Client: The target is a bacterial protein containing a thiamine-binding protein domain.

Its sequence: MSKVGRVIAEIVVVPLGTNSPSVSSYVAEVERTLRKFNLKVRLTPMSTVLEGELDEVLNATKAAHNCLFEKGVSRVTTSLKIDERRDKELTMDGKVKAVEEKL

The starting design, a 71-residue minibinder: GEEETFSDEEVERFRTRMAENNPGARPLGASLPMLRARFNLALQAPELFSEDEREAFRAAKNGDFEALLAQ

Predicted complex (target, then binder):
């Protein structure tokens, strides 16, 4: 069964009110949490990129946001951008993107 | 230690190189503290990352940003 619910997302989870030495451990906890899900995960200088099912992305985001509160952080700001591209899914088959059978 | 962390100047050098080597990207930057923390994460928690991820950030610590700019 083909699923068209795959998305690419960018997430940034920012703990507030912490010192720099402890920020690395918080960011590490977020990355570790995200990598438990069925998603492709890639760290970039500006964000962490997630690729996979939309529901999985949302569940991972909730877990990543919450995990810092369990570490004693009192304030977390989380940004999530979700992008879905159907024409990109047709890349090996540019023909598929044009007249793919579901059109 | 201090040798194992990115300074604000090092991070800003990356941003400058990104702008010069960036023919149209629009990076939505985190704050400077978060950007630095992400750079430092690759140095301080290497077990979380692929070999390519680790090599890119380690090279950046030595002033070689080409791997990060090639992404």
């Amino acid at each position: 069964m083909s699923k068209v619910g795959r998305v690419i997302a960018e997430i940034v989870v920012v703990p507030l009110g912490t010192n720099s030495p402890s920020v690395s451990s918080y960011v590490a906890e977020v990355e570790r949490t995200l990598r438990k899900f069925n998603l492709k995960v890639r760290l970039t200088p500006m964000s962490t990129v997630l690729e996979g099912e939309l529901d999985e992305v949302l569940n991972a985001t909730k877990a990543a946001h919450n995990c810092l509160f369990e570490k004693g952080v009192s304030r977390v700001t989380t940004s999530l951008k979700i992008d879905e591209r159907r024409d990109k899914e047709l890349t090996m088959d540019g023909k598929v993107k044009a007249v793919e059978e579901k059109l | 230690g201090e040798e194992e962390t990115f300074s604000d100047e090092e991070v800003e050098r990356f941003r400058t190189r990104m702008a010069e080597n960036n023919p149209g990207a629009r990076p939505l930057g985190a704050s400077l503290p978060m950007l630095r923390a992400r750079f430092n994460l690759a140095l301080q928690a290497p077990e979380l990352f692929s070999e390519d991820e680790r090599e890119a950030f380690r090279a950046a610590k030595n002033g070689d940003f080409e791997a990060l700019l090639a992404q």

What is the site like?

Consultant: On one side, a target helix presents Val23, Ser24, Val27 and Ala28, then the charged Glu31, Arg32 and Arg35. Beside it lie strands bearing Val12, Val14, Arg42 and Leu43, and a loop running from Thr44 through Pro45 and Met46 to Ser47. The structures and binding changes we discuss are all computed, not measured. Each mutant is compared with the working design, meaning the best so far.

Client: Does the binder substitution Ala37→Ile leave binding intact?

Consultant: No, it is predicted to impair binding. Ala37, in the binder's second helix, rests against the target's Val23 and Val27. The mutant cannot be placed on the target with confidence. Isoleucine suits valines chemically, so I infer that the trouble is room: a methyl group fits where a branched chain does not.

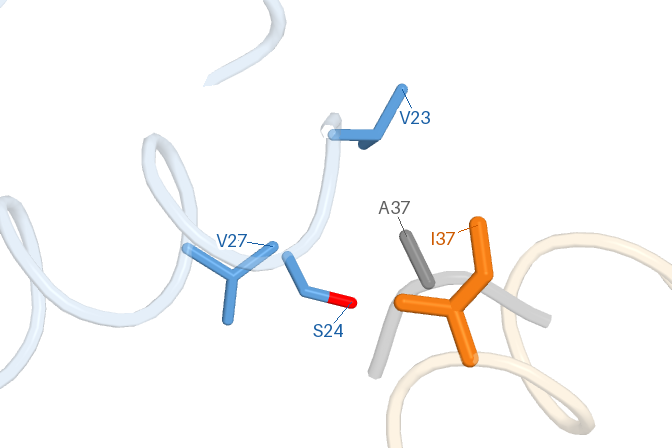
Ala37→Ile beside target Val23, Ser24 and Val27, with the old side chain gray, the new one orange and target residues blue. Only one of the repeated predictions is pictured each time, with dashes for its possible hydrogen bonds; the discussion ignores those that don't recur across predictions.

Client: How would you characterise the outcome of Leu41→Pro?

Consultant: Impaired binding, as modelled. Leu41, a turn further along, covers the target's Val27, Ala28 and Glu31. With proline, no reliable arrangement emerges. It is shorter and lacks the backbone amide hydrogen a helix needs, so it may cost both packing and helical shape.

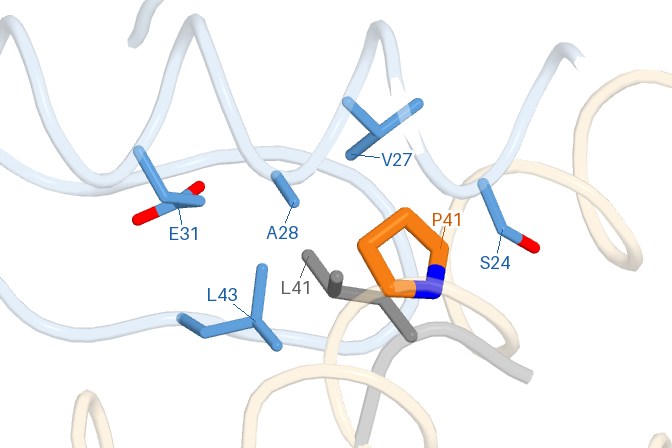
Leu41→Pro, laid onto the working design's pose, near target Val27, Ala28 and Glu31.

Client: What is your best estimate for Arg38→Ile: does it strengthen, weaken or preserve binding?

Consultant: Weakens, by this estimate. Arg38 reaches from the second helix to the target's Leu43, Pro45 and Met46. The mutant's placement is uncertain, but isoleucine plausibly lacks the reach, and it has no polar tip to offer the loop's backbone.

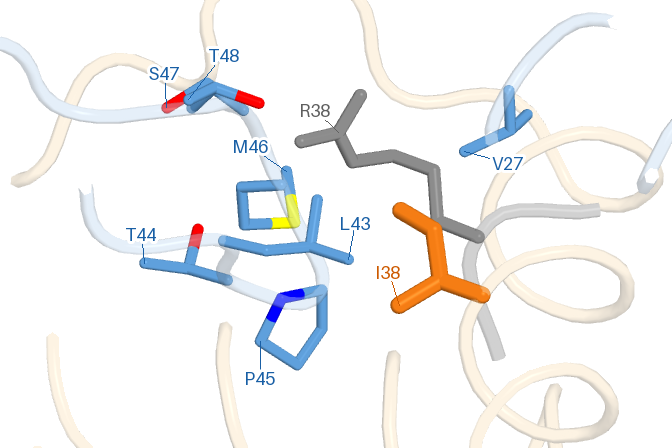
Arg38→Ile with target Val27 and the stretch from Leu43 to Thr48.

Client: Your verdict on Phe57→Asn: a help, a hindrance or neither?

Consultant: A predicted hindrance. Phe57, in the third helix, lies against the target's Leu43 and Pro45, and with asparagine the complex becomes doubtful. A small polar amide is probably poor cover for those nonpolar side chains.

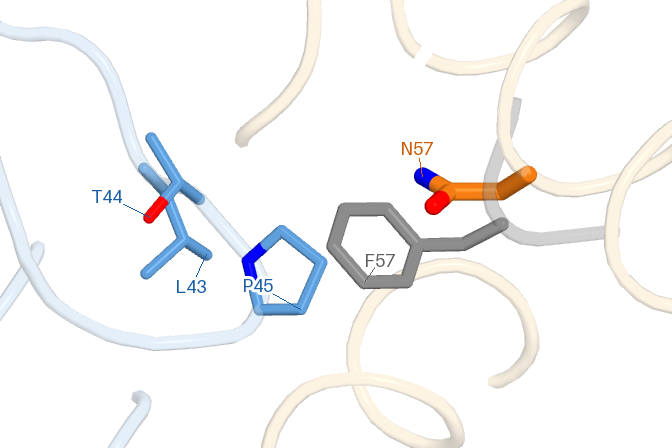
Phe57→Asn beside target Leu43, Thr44 and Pro45.

Client: Estimate whether Phe39→Leu improves, impairs or maintains binding.

Consultant: It likely improves it, by the prediction. Both side chains touch the target's Pro45 from the second helix, and in the mutant the binder's Leu41 also reaches the target's Leu43. Perhaps the smaller hydrophobic residue lets the helix settle more comfortably. Leu39 enters the working design.

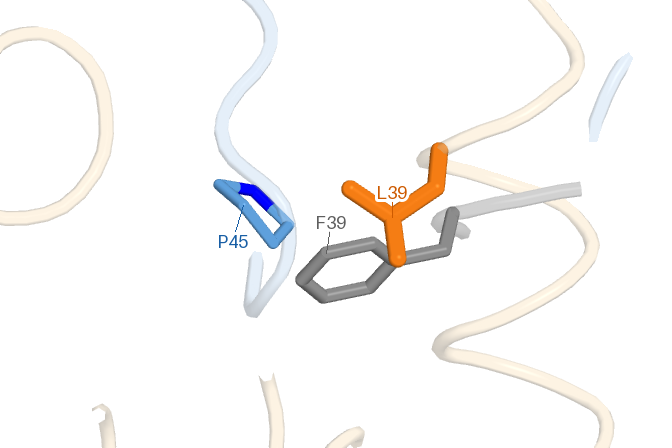
Phe39→Leu next to target Pro45.

Client: Does Phe14→Ala weaken binding?

Consultant: No, it is predicted to strengthen it. Phe14, in the first helix, touches the target's Pro45, whereas alanine makes no lasting contact. The binder's Met18 meets Pro45 instead, and Leu41 gives up its contact with the target's Leu43. Flexible methionine may suit that spot better than a rigid ring, so a residue that touches the target is not necessarily the best occupant. Ala14 is carried forward.

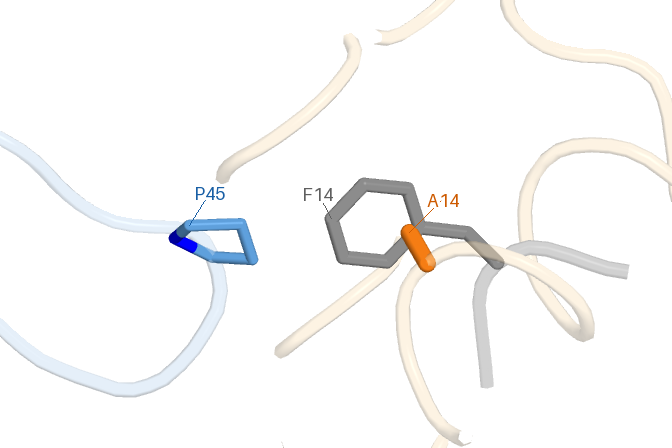
Phe14→Ala next to target Pro45.

Client: Does Glu53→Asp leave binding intact?

Consultant: No, predicted binding falls sharply. From the third helix, Glu53 forms a salt bridge with the target's Arg35, leans on Arg42 and hydrogen-bonds to the backbone of Leu43. The mutant has no trustworthy bound position. Aspartate keeps the charge but is one carbon shorter, which suggests that these interactions depend on reach.

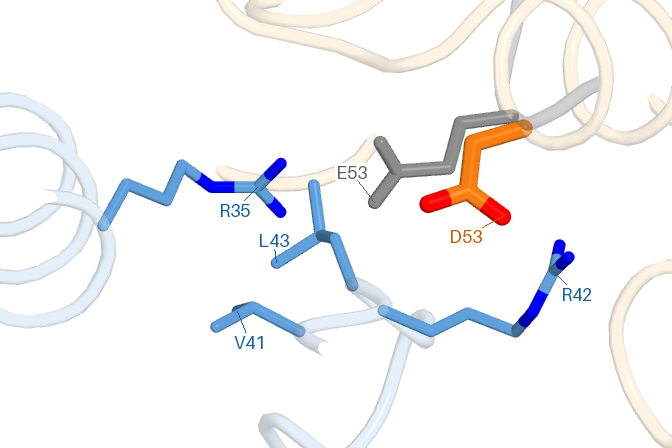
Glu53→Asp, laid onto the working design's pose, near target Arg35, Arg42 and Leu43.

Client: Characterise the outcome of Asp52→Asn.

Consultant: Essentially unchanged binding, as computed. Although it adjoins Glu53, position 52 keeps no steady hold on the target with either side chain, so its charge seems to matter little. The working design retains aspartate.

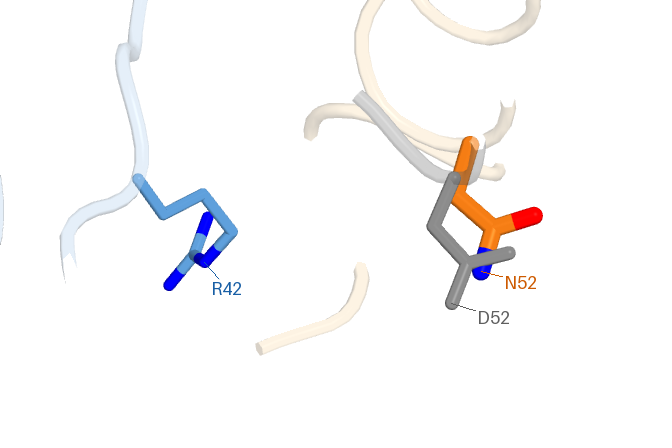
Asp52→Asn with target Arg42.

Client: Would you expect Glu53→Pro to strengthen, weaken or preserve binding?

Consultant: Weaken it greatly, by this estimate. Proline has no carboxylate for the target's Arg35 or the Leu43 backbone, and it may distort the third helix too. The mutant's placement is too uncertain to separate those effects.

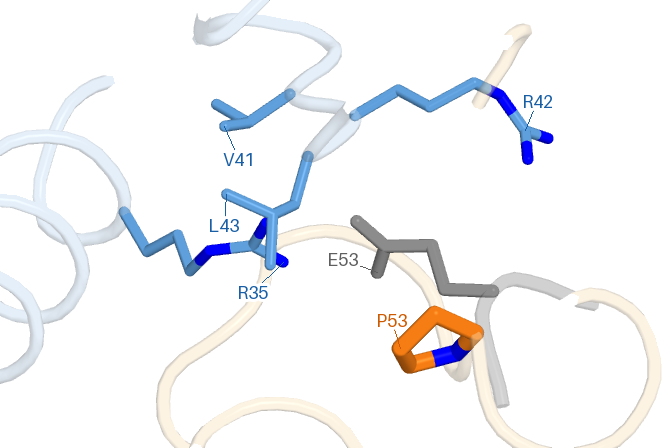
Glu53→Pro, superposed on the working design's pose, near target Arg35, Arg42 and Leu43.

Client: Is Phe49→Asp a help, a hindrance or neither?

Consultant: A major hindrance, in the prediction. Phe49, in the loop before the third helix, lies against the target's Arg35 and Leu43. With aspartate, no convincing complex emerges. An acid might look attractive near arginine, but it probably cannot replace a broad ring that covers leucine and arginine together.

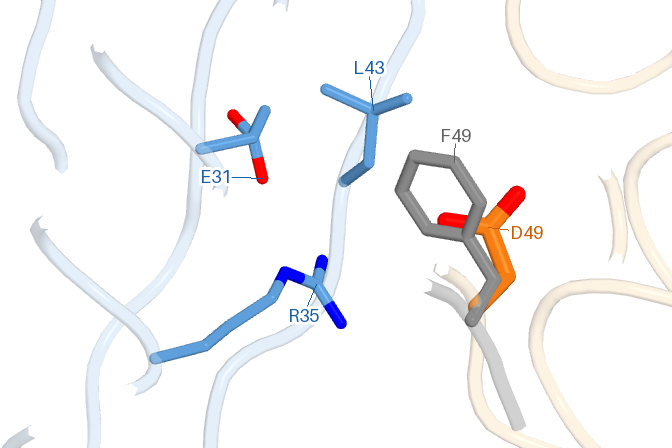
Phe49→Asp, laid onto the working design's pose, near target Glu31, Arg35 and Leu43.

Client: Is Ala30→Ile likely to improve, impair or maintain binding?

Consultant: It is predicted to improve it. Ala30, in the loop before the second helix, only grazes the target's Met46. Isoleucine packs against both Met46 and Val12, apparently filling an underused hydrophobic patch. The binder's Arg38 also shifts, trading its packing on the target's Leu43, Pro45 and Met46 for contact with Val27 and hydrogen bonds to the backbone of Thr44 and Ser47. Either change could contribute. Ile30 joins the working design.

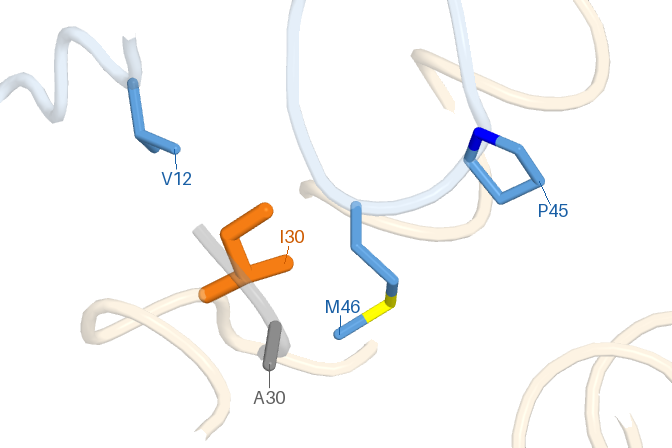
Ala30→Ile beside target Val12, Pro45 and Met46.

Client: Does Phe57→Leu weaken binding?

Consultant: Yes, severely, as modelled. The ring spans the target's Leu43, Thr44 and Pro45, while leucine holds none of them steadily. The binder's Arg38 regains contact with Leu43 without making up the loss. With asparagine also faring poorly here, I infer that the ring's size and shape matter beyond its being hydrophobic.

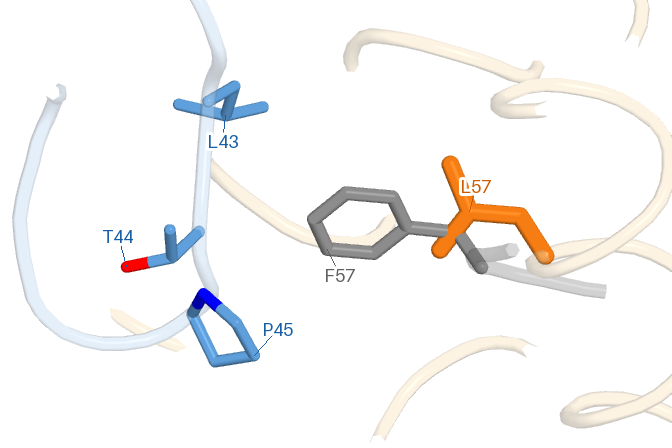
Phe57→Leu beside target Leu43, Thr44 and Pro45.

Client: Does binding stay intact with Leu35→Lys?

Consultant: No, it is predicted to suffer badly. Leu35, in the second helix, sits on the target's Pro45, whereas lysine lies against Met46. Other contacts shift too: the binder's Ile30 loses the target's Val12, Glu53 loses Arg42, and Met18 swaps Met46 for Thr44. A charge in this nonpolar cluster may unsettle the wider interface.

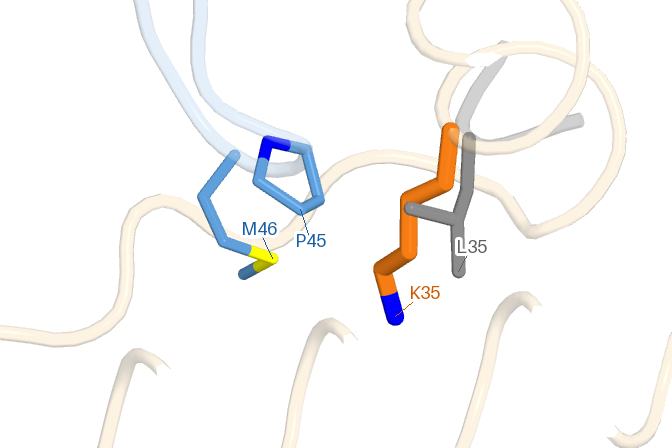
Leu35→Lys beside target Pro45 and Met46.

Client: How would you describe the outcome of Leu48→Asp?

Consultant: About the same predicted binding. Leu48, a loop residue, rests on the target's Arg32. Aspartate only brushes Arg32 and Arg35, and the binder's Ala37 loses touch with the target's Val23. Attraction to the arginines may offset the lost packing. The working design keeps leucine.

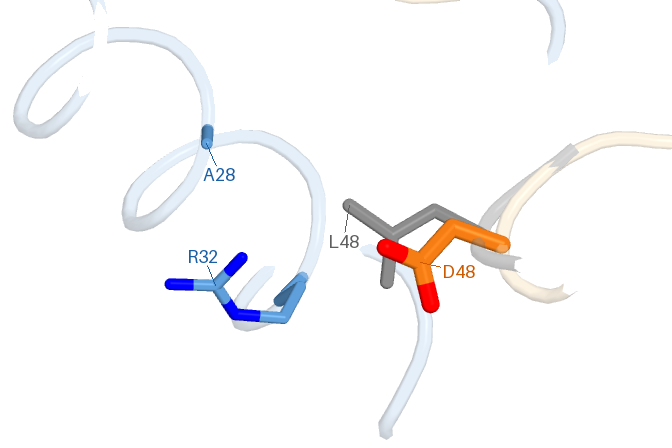
Leu48→Asp near target Ala28 and Arg32.

Client: Your best estimate for Ile30→Tyr: stronger, weaker or preserved binding?

Consultant: Stronger, by this estimate. Tyrosine keeps the packing on the target's Val12 and Met46 and adds a hydrogen bond to the backbone of Pro45. The binder's Pro27 also reaches Val12, while its Met34 loses the target's Pro15. A ring tipped with a hydroxyl seems well matched to a hydrophobic patch bordered by exposed backbone. Tyr30 is carried forward.

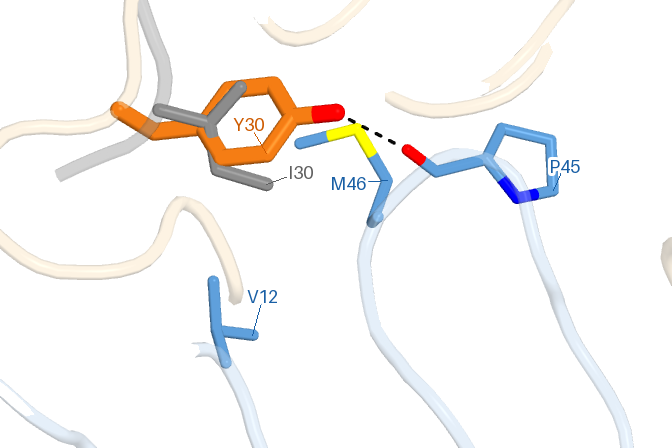
Ile30→Tyr beside target Val12, Pro45 and Met46.

Client: What is your verdict on Glu53→Phe: help, hindrance or neither?

Consultant: A large predicted hindrance. The mutant has no dependable pose, and a phenyl ring can neither pair with the target's Arg35 as an acid does nor replace the hydrogen bond to Leu43. Taken with aspartate and proline, this suggests that position 53 needs glutamate's charge and length together.

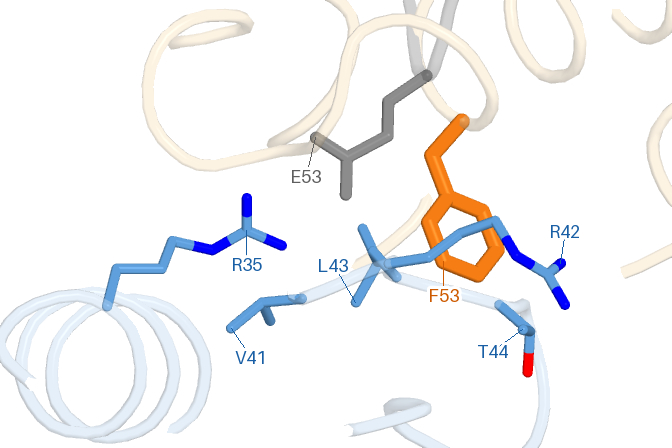
Glu53→Phe, superposed on the working design's pose, near target Arg35, Arg42 and Leu43.

Client: Estimate whether Ala37→Lys improves, impairs or maintains binding.

Consultant: It likely impairs it heavily, going by the prediction. Ala37 now nestles against the target's Val23, Ser24 and Val27, and with lysine the binder cannot be reliably positioned. As with isoleucine, crowding is the plausible cause, perhaps compounded by burying a charge.

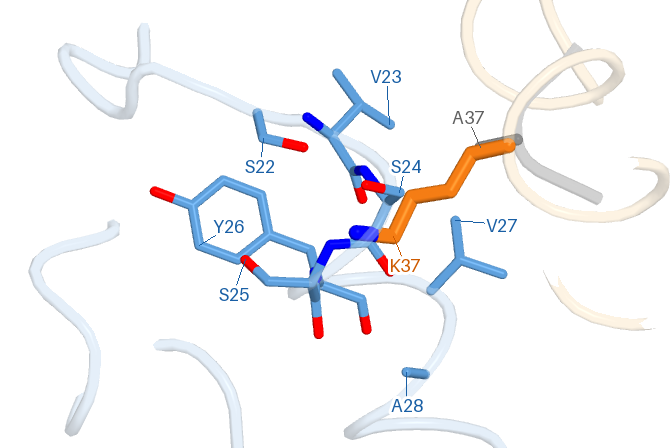
Ala37→Lys, laid onto the working design's pose, against the target stretch from Ser22 to Ala28.

Client: Does Gly29→Asp weaken binding?

Consultant: Yes, it is predicted to. This loop glycine skims the target's Val14 and Leu16, and aspartate merely skims Val14 and Ser79. The clearer losses are nearby: the binder's Pro27 leaves the target's Val12, and Tyr30 loses its hydrogen bond to Pro45. Glycine may permit a loop shape that positions both.

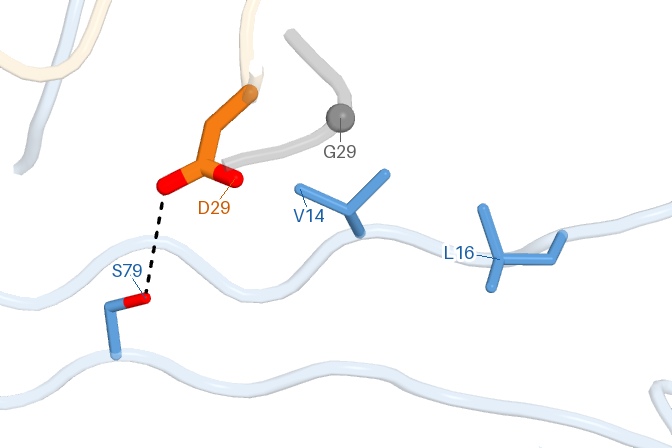
Gly29→Asp near target Val14, Leu16 and Ser79.

Client: Does Leu48→Lys leave binding intact?

Consultant: No, modelled binding is far weaker. In the working design, the backbone of Leu48 hydrogen-bonds to the target's Arg35, while the mutant's placement is unresolved. Since aspartate is tolerated here, losing leucine is an unlikely explanation. Repulsion between lysine and the target's Arg32 and Arg35 would fit both results.

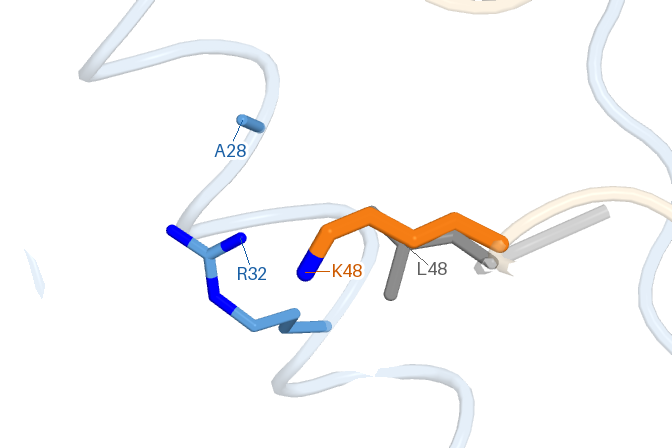
Leu48→Lys, superposed on the working design's pose, near target Ala28 and Arg32.

Client: Which design ranks highest overall?

Consultant: The one carrying Phe14→Ala, Ala30→Tyr and Phe39→Leu. Its predicted binding is far better than the starting design's, and its interface is modelled with confidence.

Its sequence: GEEETFSDEEVERARTRMAENNPGARPLGYSLPMLRARLNLALQAPELFSEDEREAFRAAKNGDFEALLAQ

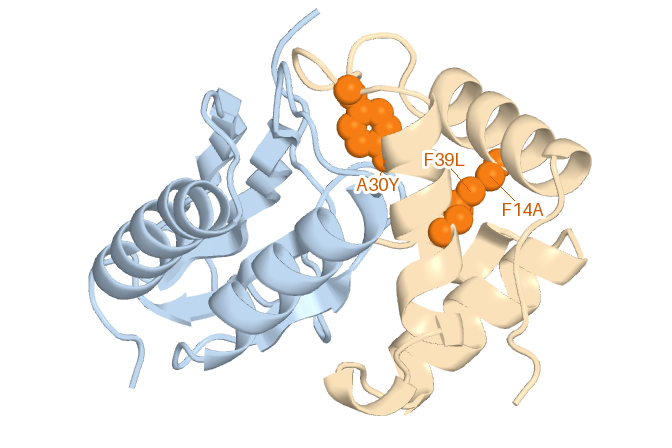
The whole final complex, with the target pale blue, the binder pale orange and the side chains that differ from the start as orange spheres.

Client: So what does this target want from a binder?

Consultant: The predictions favor a hydrophobic collar around the target's Pro45, supplied by the binder's Met18, Leu35, Leu39, Phe57 and Leu68. Fit counts for more than bulk: position 57 does best with its ring, while positions 14 and 39 do better with alanine and leucine than with phenylalanine. Position 30 benefits from a large side chain over the target's Val12 and Met46, with tyrosine the best of those tried, and from glycine next door at 29.

Along the target's helix, they favor a tiny Ala37 and a nonpolar Leu41. Between those, the binder's long Arg38 ends up forming a salt bridge with the target's Glu31 and hydrogen bonds to Thr48 and the backbone of Thr44, Pro45 and Ser47. At the target's Arg35 and Leu43, they favor the aromatic Phe49 and the full reach of Glu53.

They argue against bulk at binder position 37, proline at 41, lysine at 35 or 48, and shortening Arg38, replacing Glu53 or giving up the rings at 49 and 57. Asparagine at 52 and aspartate at 48 are expected to make little difference.